# Binder notebook: Peptidase A9 domain-containing protein

The target is a Peptidase A9 domain-containing protein from Bacteria; the sequence may be one domain of it.

Target sequence: MSKYNPLWQHLQNNKTDLITLSFDEIKDILGFPIDHSFLNYKKETRIYGYEVKKIFLKEKKIVFVKYEG

Starting minibinder: SPEELLSGLSEDDRNRLQGLLIYAAVLGSKLLNAVMNAIKTGDRKAFKKYVKMMAKIGNDQDLANSVDQYLKAFDRAVALQ

This is the structural model for those sequences.
Amino acid sequence: MSKYNPLWQHLQNNKTDLITLSFDEIKDILGFPIDHSFLNYKKETRIYGYEVKKIFLKEKKIVFVKYEG
Amino acid sequence: SPEELLSGLSEDDRNRLQGLLIYAAVLGSKLLNAVMNAIKTGDRKAFKKYVKMMAKIGNDQDLANSVDQYLKAFDRAVALQ
Repeated sequence: MSKYNPLWQHLQNNKTDLITLSFDEIKDILGFPIDHSFLNYKKETRIYGYEVKKIFLKEKKIVFVKYEG
Repeated sequence: SPEELLSGLSEDDRNRLQGLLIYAAVLGSKLLNAVMNAIKTGDRKAFKKYVKMMAKIGNDQDLANSVDQYLKAFDRAVALQ
């Protein structure tokens, strides 16, 4: 269980196949902004049933999709 | 584009540099552009300065202790250009 657990629970509670969250929305969910370590948790995201599909740096958003293994 | 800039890197190196770009974007679009330009032009000195600056802005001891790892990833990215 990492500092990103609130984000993973948000994805699971949403239950949709594709979820787009802005950096600001992620910050609101976590209580702190994402940082350089975010992608180190890719395997944890998958354990919670989602994976990072794409990161839009200029638009400051991340697309998550359901992970089917 | 970030994808082109990091093309050919191992997954670990790509994740490290993309993670840095995410953090730069969180801190400000100007810093994001500066870090991307440093990678594009191979400006190692500027890149090192930006990593240290981001660590200081964020009060991020983990990033401060990892500067050499980011420089190694930077060097490999530049070598593939």

Every structure here is modelled and every effect is a computed judgement of the modelled interface; nothing has been measured, and whether any of these designs really binds is unknown.

## 1. Y23Q

The parent is the starting design. Its Y23, on binder helix 2, lies against D35 and H36 in a target loop. The edit swaps this large aromatic ring for a smaller, polar amide.

The edit is predicted to be helpful, and Y23Q is carried forward. Q23 still rests against D35 and H36, and its side chain now hydrogen-bonds to the backbone of H36. Elsewhere, binder Y70 gains a hydrogen bond to H36 while D62 loses one. The likely gain is a polar partner for a polar stretch of loop.

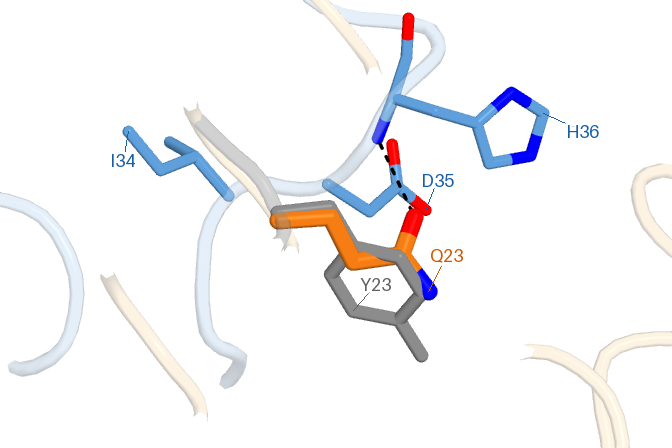
Y23Q beside target residues I34, D35 and H36, with the old side chain in gray, the new one in orange and the target in blue. Each close-up shows one of several predicted models, with close polar atoms joined by dashes; a bond that most other predictions lack is treated as absent in the text.

## 2. E11D

E11 sits near the start of helix 2, where in the parent it only grazes target K42. The edit keeps the negative charge but shortens the side chain.

The edit is predicted to be harmless, with no clear change either way, and the parent stays. D11 makes no lasting contact with the target. The shorter acid probably falls short of K42, but there was little contact to lose.

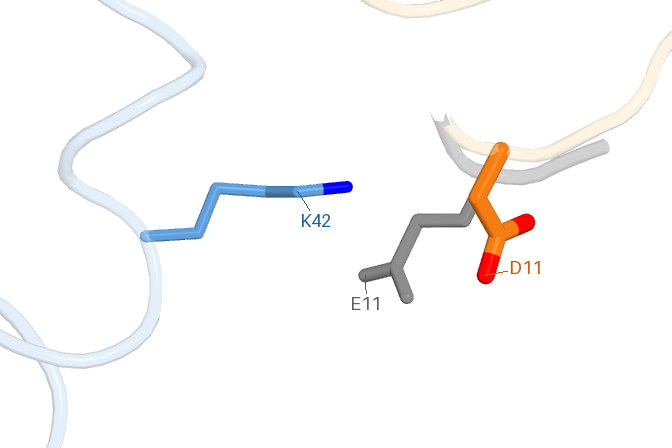
E11D near target residue K42.

## 3. G19K + L20P

Both residues are in the middle of helix 2. G19 lightly touches D35, H36 and L39, and L20 brushes H36. The mutant puts a long, positive side chain at the first position and a proline at the second.

The predicted effect is strongly negative, so neither edit is kept. The model no longer places the binder with confidence, and new contacts can't be read. Proline fits poorly inside a helix, which may be the main problem, though K19 was not tested apart from it.

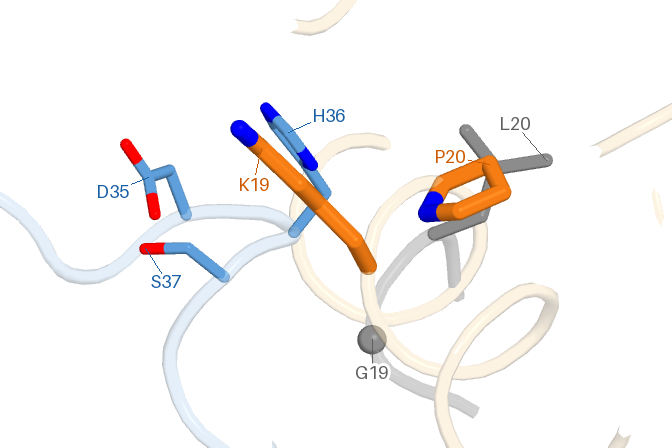
G19K and L20P laid onto the parent's pose, with target residues D35, H36 and S37.

## 4. L20H + L21Y + Q23N + L63N

Three of these edits fall on helix 2 and one on helix 5. In the parent, L20 brushes H36, L21 packs against L57, Q23 contacts D35 and H36 and bonds to the H36 backbone, and L63 also leans on H36.

This is a far poorer predicted binder, and the parent stands. No trustworthy placement remains. Three leucines give way to more polar side chains at once, which probably costs greasy contact, but the four edits can't be told apart.

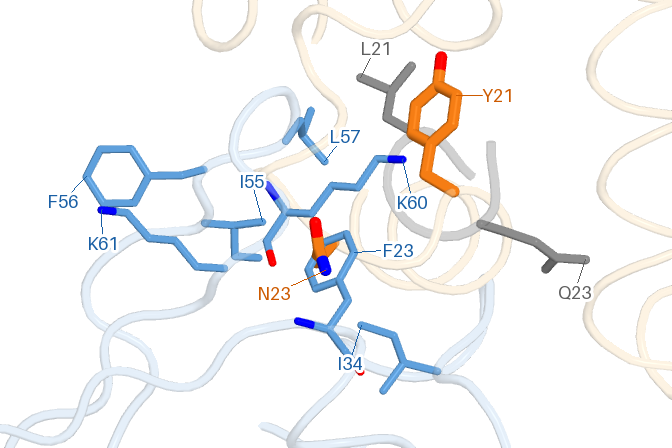
Q23N and L21Y laid onto the parent's pose, with target residues F23, I34, I55, F56, L57, K60 and K61.

## 5. L20T + L32E

L20 again has only a light touch on H36. L32, on helix 3, packs against L57 and K58 in a target loop. The mutant makes the first residue small and polar and the second negatively charged.

The pair is predicted to be very harmful and is dropped. Yet the contacts look respectable: T20 still brushes H36, E32 stays against L57 and K58 and forms a salt bridge with K58, and N33 gains a hydrogen bond to K58. On the other side, I22 lets go of L57. Perhaps a charge sits badly beside greasy L57, and the new salt bridge doesn't make up for it.

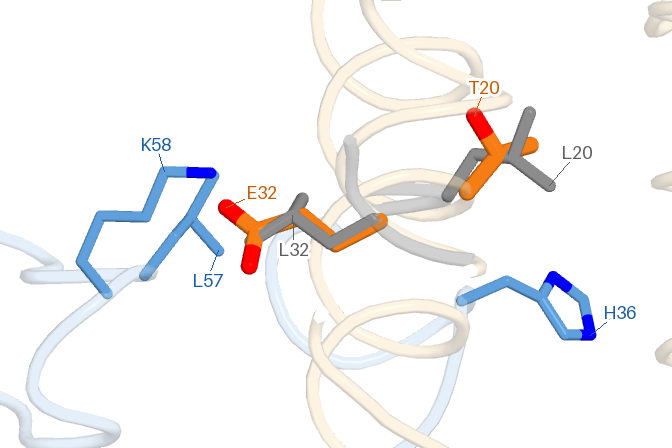
L32E and L20T with target residues H36, L57 and K58.

## 6. N15H + L21H + A25P + Y70N

N15, on helix 2, packs on L39 and hydrogen-bonds to K42. Further along that helix, L21 packs on L57, and A25 touches L57 while its backbone hydrogen-bonds to K60. Y70, on helix 5, packs on H36 and hydrogen-bonds to it. All four change together.

The mutant is a much poorer predicted binder, and none of its edits carries over. The interface can't be placed with confidence. As with the earlier proline, P25 may disturb helix 2, but the other three edits also touch working contacts.

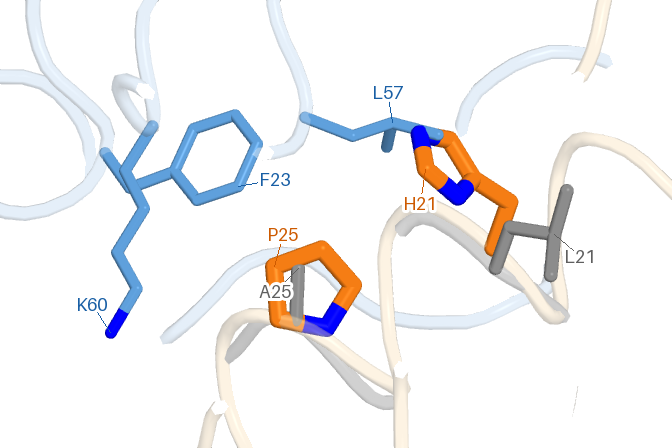
A25P and L21H laid onto the parent's pose, with target residues F23, L57 and K60.

## 7. D60N

D60 lies in a binder loop. It hydrogen-bonds to H36 but also sits close to D35, which carries the same negative charge. The edit removes the binder's charge and changes little in size.

On its own, this edit is predicted to be harmful, and D60 stays. N60 keeps the hydrogen bond to H36. Q23 and D62 gain hydrogen bonds to H36, and Y70 loses its own. These contacts don't explain the result: relieving a like-charge pair looks sensible, yet the prediction goes the other way.

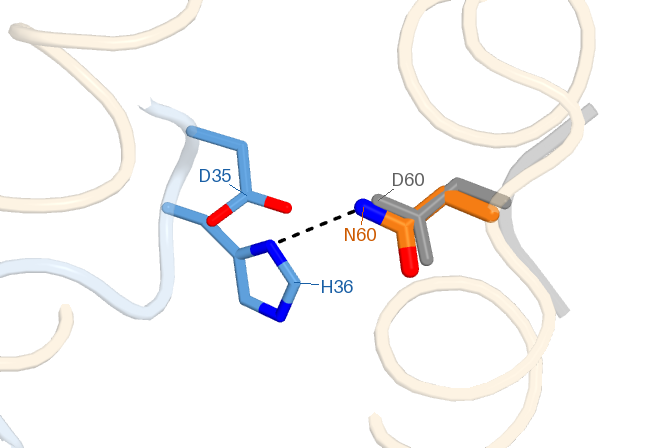
D60N with target residues D35 and H36.

## 8. D12E + N15D

D12, near the start of helix 2, has no steady contact with the target. N15, one turn on, packs on L39 and hydrogen-bonds to K42. The first edit lengthens an acid; the second turns an amide into one.

The pair is a better predicted binder, and both edits join the parent. D15 packs on L39 and K42 and forms a salt bridge with K42, while E12 still touches nothing steadily. D62 gains a hydrogen bond to H36; I22 loses L39 and L32 loses K58. A negative charge facing positive K42 is the likeliest reason, although D12E was never tried alone.

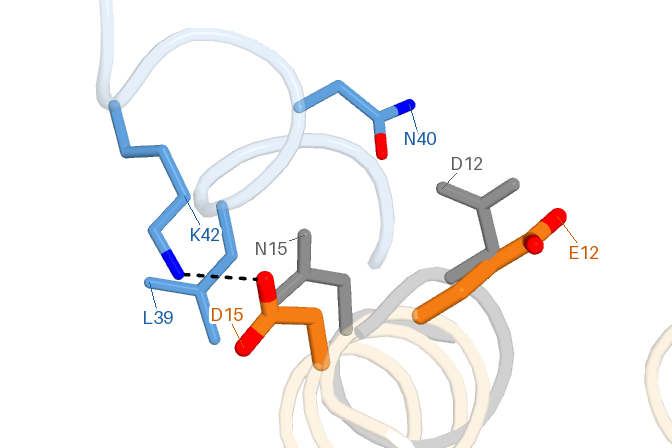
N15D and D12E with target residues L39, N40 and K42.

## 9. L21V + S29K

L21, on helix 2, packs on L57. S29, at the start of helix 3, lightly touches K60. The mutant trims the first side chain and gives the second a long positive one.

The predicted effect is negative, and the parent is unchanged. V21 still packs on L57 and I22 picks up L39, but K29 has no steady contact. Two positive charges, K29 and target K60, would tend to repel, which may be part of the cost; smaller V21 may be another.

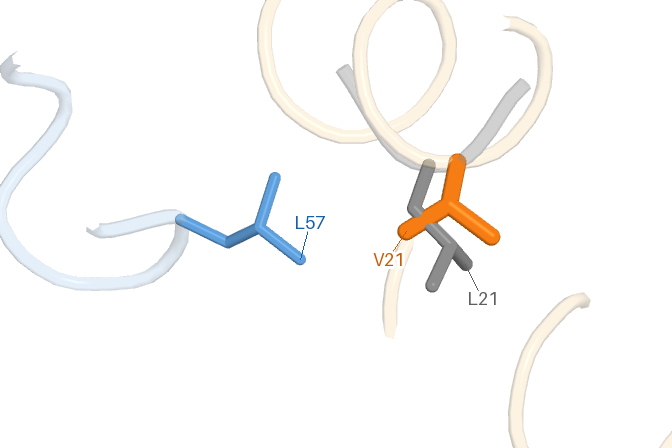
L21V with target residue L57.

## 10. L21I + Q23I + L32Y + A77L

L21 and L32 both pack on L57, from helices 2 and 3. Q23 holds D35 and H36 and bonds to the H36 backbone. A77, on helix 5, is away from the target.

The four edits together are predicted to be severely harmful, and all are set aside. No reliable pose is left to inspect. I23 can't offer the side-chain hydrogen bond that Q23 gave, a plausible loss, but the blame can't be divided.

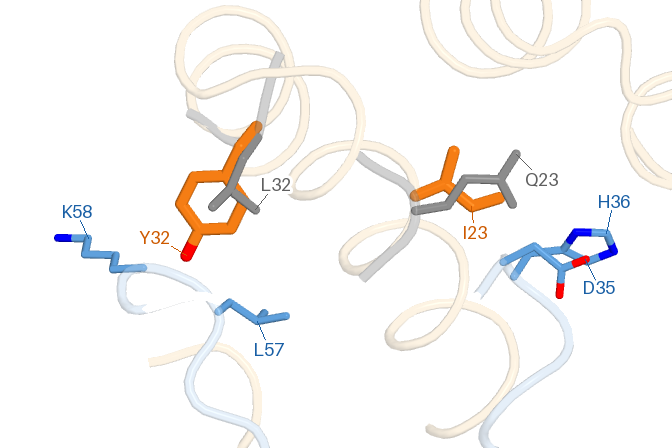
Q23I and L32Y with target residues D35, H36, L57 and K58.

## 11. D15N + Q23V

D15 now packs on L39 and K42 with a salt bridge to K42, and Q23 keeps its contacts with D35, H36 and the H36 backbone. The mutant returns position 15 to its original amide and makes position 23 greasy.

It is a far poorer predicted binder, and the parent keeps both residues. N15 still packs on L39 and hydrogen-bonds to K42, while V23 stays against D35 and H36 without the hydrogen bond. Each edit gives up a polar or charged link, which probably adds up. Since N15 served in earlier parents, Q23V may well matter here.

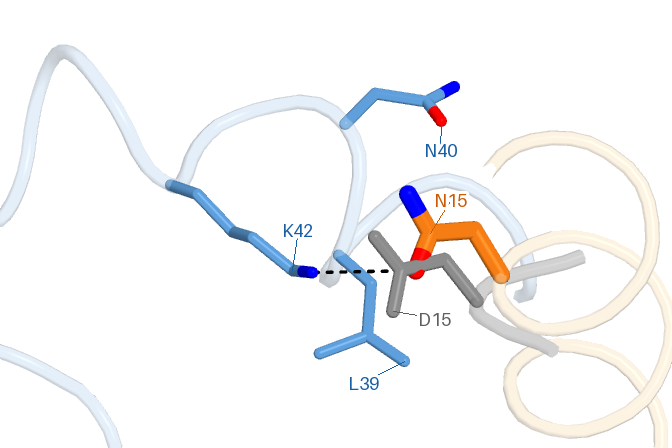
D15N with target residues L39, N40 and K42.

## 12. D15I + A25W

The salt bridge from D15 to K42 is again at stake, along with D15's packing on L39. A25 is a small residue further along helix 2, lightly touching F23, L57 and K60. One edit replaces a charge with a greasy side chain; the other replaces a tiny side chain with the largest.

The predicted effect is strongly negative, and neither edit survives. The binder has no dependable placement. Tryptophan may simply be too big for a spot filled by alanine, though losing the charge opposite K42 could hurt as well.

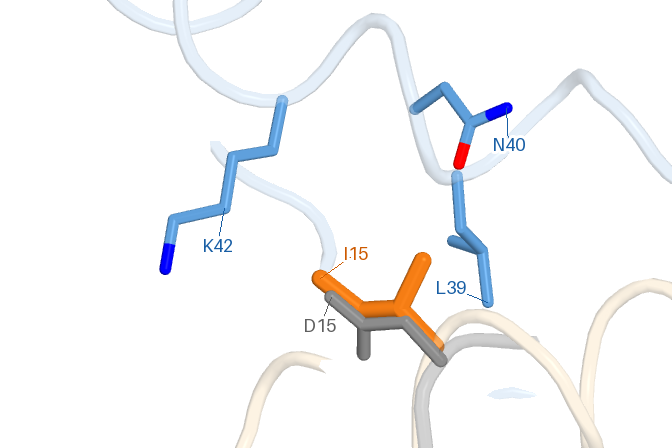
D15I with target residues L39, N40 and K42.

## 13. D15N + L20S

Here the change from D15 to its amide comes with a change at L20, which brushes H36. Serine is smaller than leucine and polar.

This mutant is also predicted to be much worse, and the parent holds. Its pose is too uncertain for contacts to be read. N15 was workable in earlier parents, so the loss of greasy bulk at position 20 is a suspect, but only a suspect.

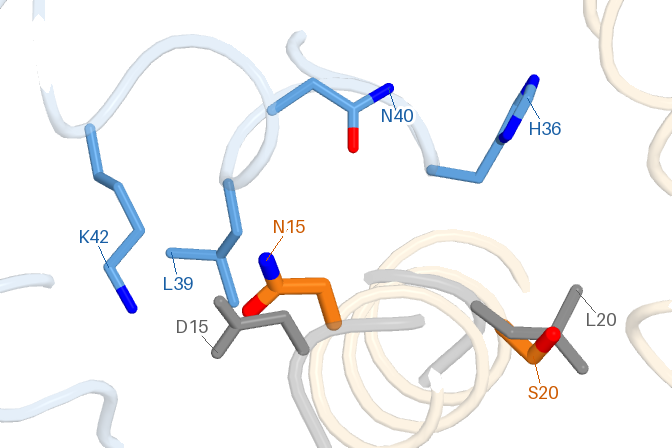
D15N and L20S laid onto the parent's pose, with target residues H36, L39, N40 and K42.

## 14. E3R

E3, on helix 1, lightly touches K54 and I55 on a target strand. The edit reverses its charge.

The edit is predicted to be harmless, leaving the design about level with the parent, which is retained. R3 makes no steady contact, and D62 loses its hydrogen bond to H36. A positive side chain would tend to avoid K54, but E3's hold was slight to begin with.

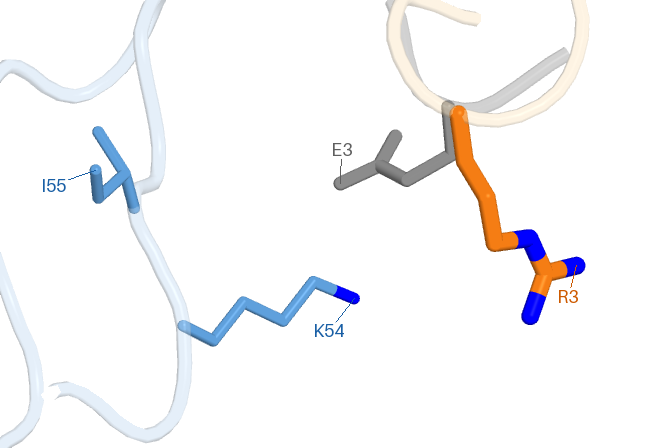
E3R with target residues K54 and I55.

## 15. G19Q + I22S

G19 lightly touches D35, H36 and L39. I22, also on helix 2, is buried among greasy target residues: F23, I34, I55 and L57. The mutant adds bulk at the first and strips it from the second.

A far poorer predicted binder results, and both edits are discarded. The model can't settle on a pose. Small, polar serine probably can't replace isoleucine's greasy contacts, though Q19 may contribute.

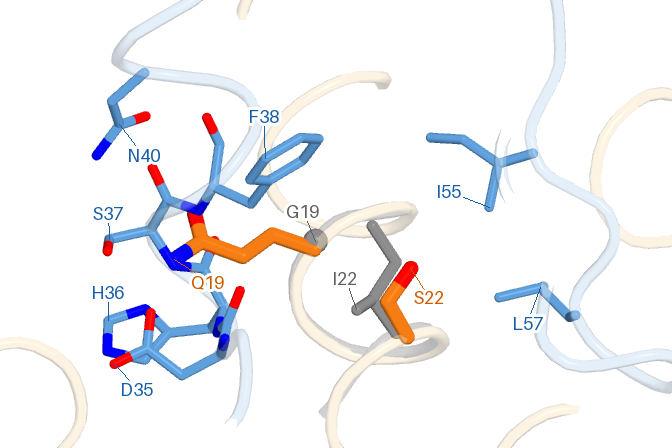
I22S and G19Q laid onto the parent's pose, with target residues D35, H36, S37, F38, N40, I55 and L57.

## 16. L20F + L21V

L20 has its light touch on H36, and L21 packs on L57. The mutant enlarges the first side chain and trims the second, keeping both greasy.

The predicted effect is negative, so the parent remains. F20 still only brushes H36, and V21 still packs on L57. I22 gains L39, A25 gains L57 and V26 gains I34, while D62 loses its hydrogen bond to H36. On balance the contacts look no poorer, so they don't explain the drop.

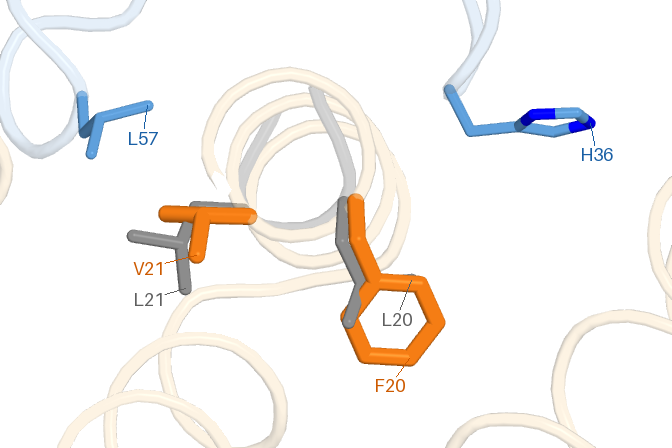
L21V and L20F with target residues H36 and L57.

## 17. I22Y + L63R

I22 packs on F23, I34, I55 and L57; L63, on helix 5, packs on H36. The mutant puts a bulkier, partly polar ring at the first position and a positive charge at the second.

It is predicted to be far worse, and the parent keeps I22 and L63. No confident arrangement emerges. Tyrosine is probably too large for the space isoleucine fills, but L63R can't be cleared.

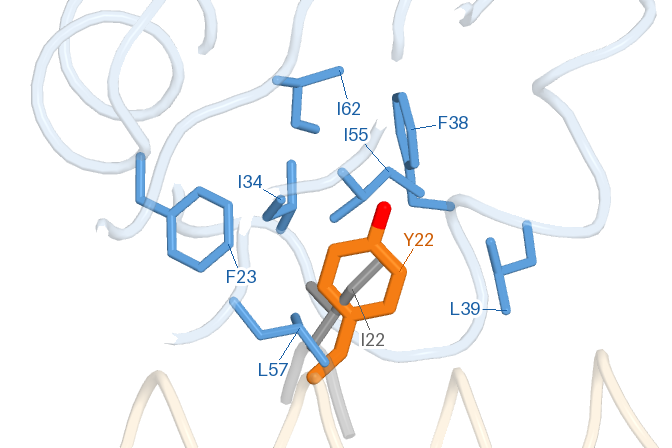
I22Y with target residues F23, I34, F38, L39, I55, L57 and I62.

## 18. R14Q + Q18E + R44K + S66K

Only Q18, on helix 2, has firm contact here, packing on L39 and I55. R14 on the same helix, R44 on helix 4 and S66 on helix 5 have none. The edits remove one positive charge, add a negative one, swap one positive residue for another and add a new positive one.

Together they are predicted to be helpful, and all four enter the parent. E18 keeps L39 but leaves I55, K66 brushes H36, and I22 regains L39. These small shifts don't show which edit matters.

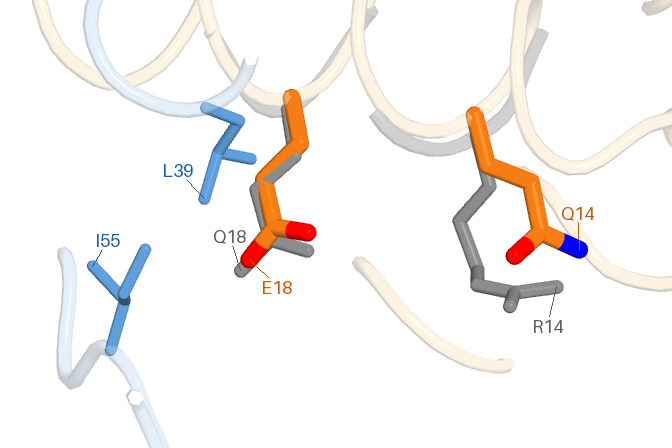
Q18E and R14Q with target residues L39 and I55.

## 19. I22H

I22 now packs on I34, F38, L39, I55 and L57. The edit puts a polar ring in the midst of them, with nothing else changed.

This single edit is predicted to be extremely harmful, and I22 stays. The pose is lost. A polar side chain probably suits this greasy pocket badly, which also fits the poor showing of the serine and tyrosine mutants.

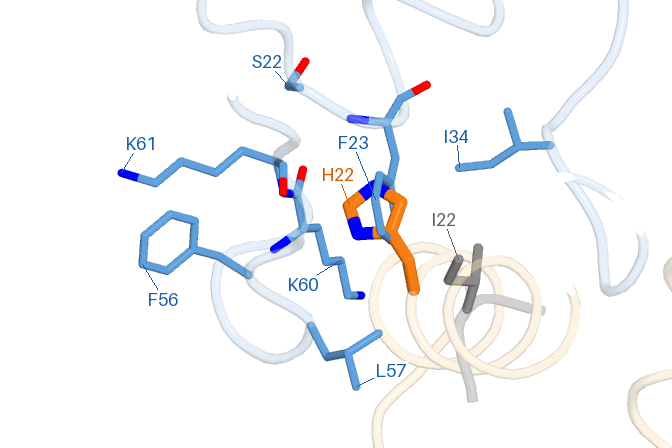
I22H laid onto the parent's pose, with target residues S22, F23, I34, F56, L57, K60 and K61.

## The resulting design

The best design carries Y23Q, D12E, N15D, R14Q, Q18E, R44K and S66K. It is a far better predicted binder than the starting design, and its modelled interface is confident.

Final design: SPEELLSGLSEEDQDRLEGLLIQAAVLGSKLLNAVMNAIKTGDKKAFKKYVKMMAKIGNDQDLANKVDQYLKAFDRAVALQ

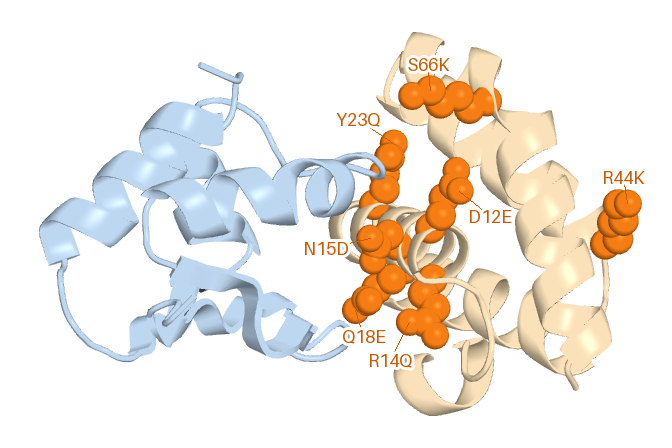
The whole final complex, with the target in pale blue, the binder in pale orange and side chains that differ from the start as orange spheres.

## What this target wants from a binder

The predictions favor a greasy center on helix 2. I22 is the clearest case: it meets I34, F38, L39, I55 and L57, and histidine alone there is enough to ruin the prediction. L21 and L32 both pack on L57. Every mutant that changed either fared worse, even with valine or isoleucine at 21, but always alongside other edits. Leucine is the safer choice at both, as it is at L20 and L63, where the evidence is equally mixed.

Around that center, the predictions favor negative charge facing the target's lysines. D15 pairs with K42, as does E11 in the final model, and E3 pairs with K54. Position 15 looks the most valuable of these, while positions 3 and 11 tolerated change.

The loop at D35 and H36 favors polar partners. Q23 improves on tyrosine there, and mutants with asparagine, isoleucine or valine did poorly in combination. Y70 and D62 can also hydrogen-bond to H36. D60 is best left as aspartate, for reasons the contacts don't reveal.

What to avoid: polar side chains in the greasy center, proline within helix 2, and probably bulk at A25, whose backbone hydrogen-bonds to K60. A new salt bridge is no guarantee either, as E32 shows.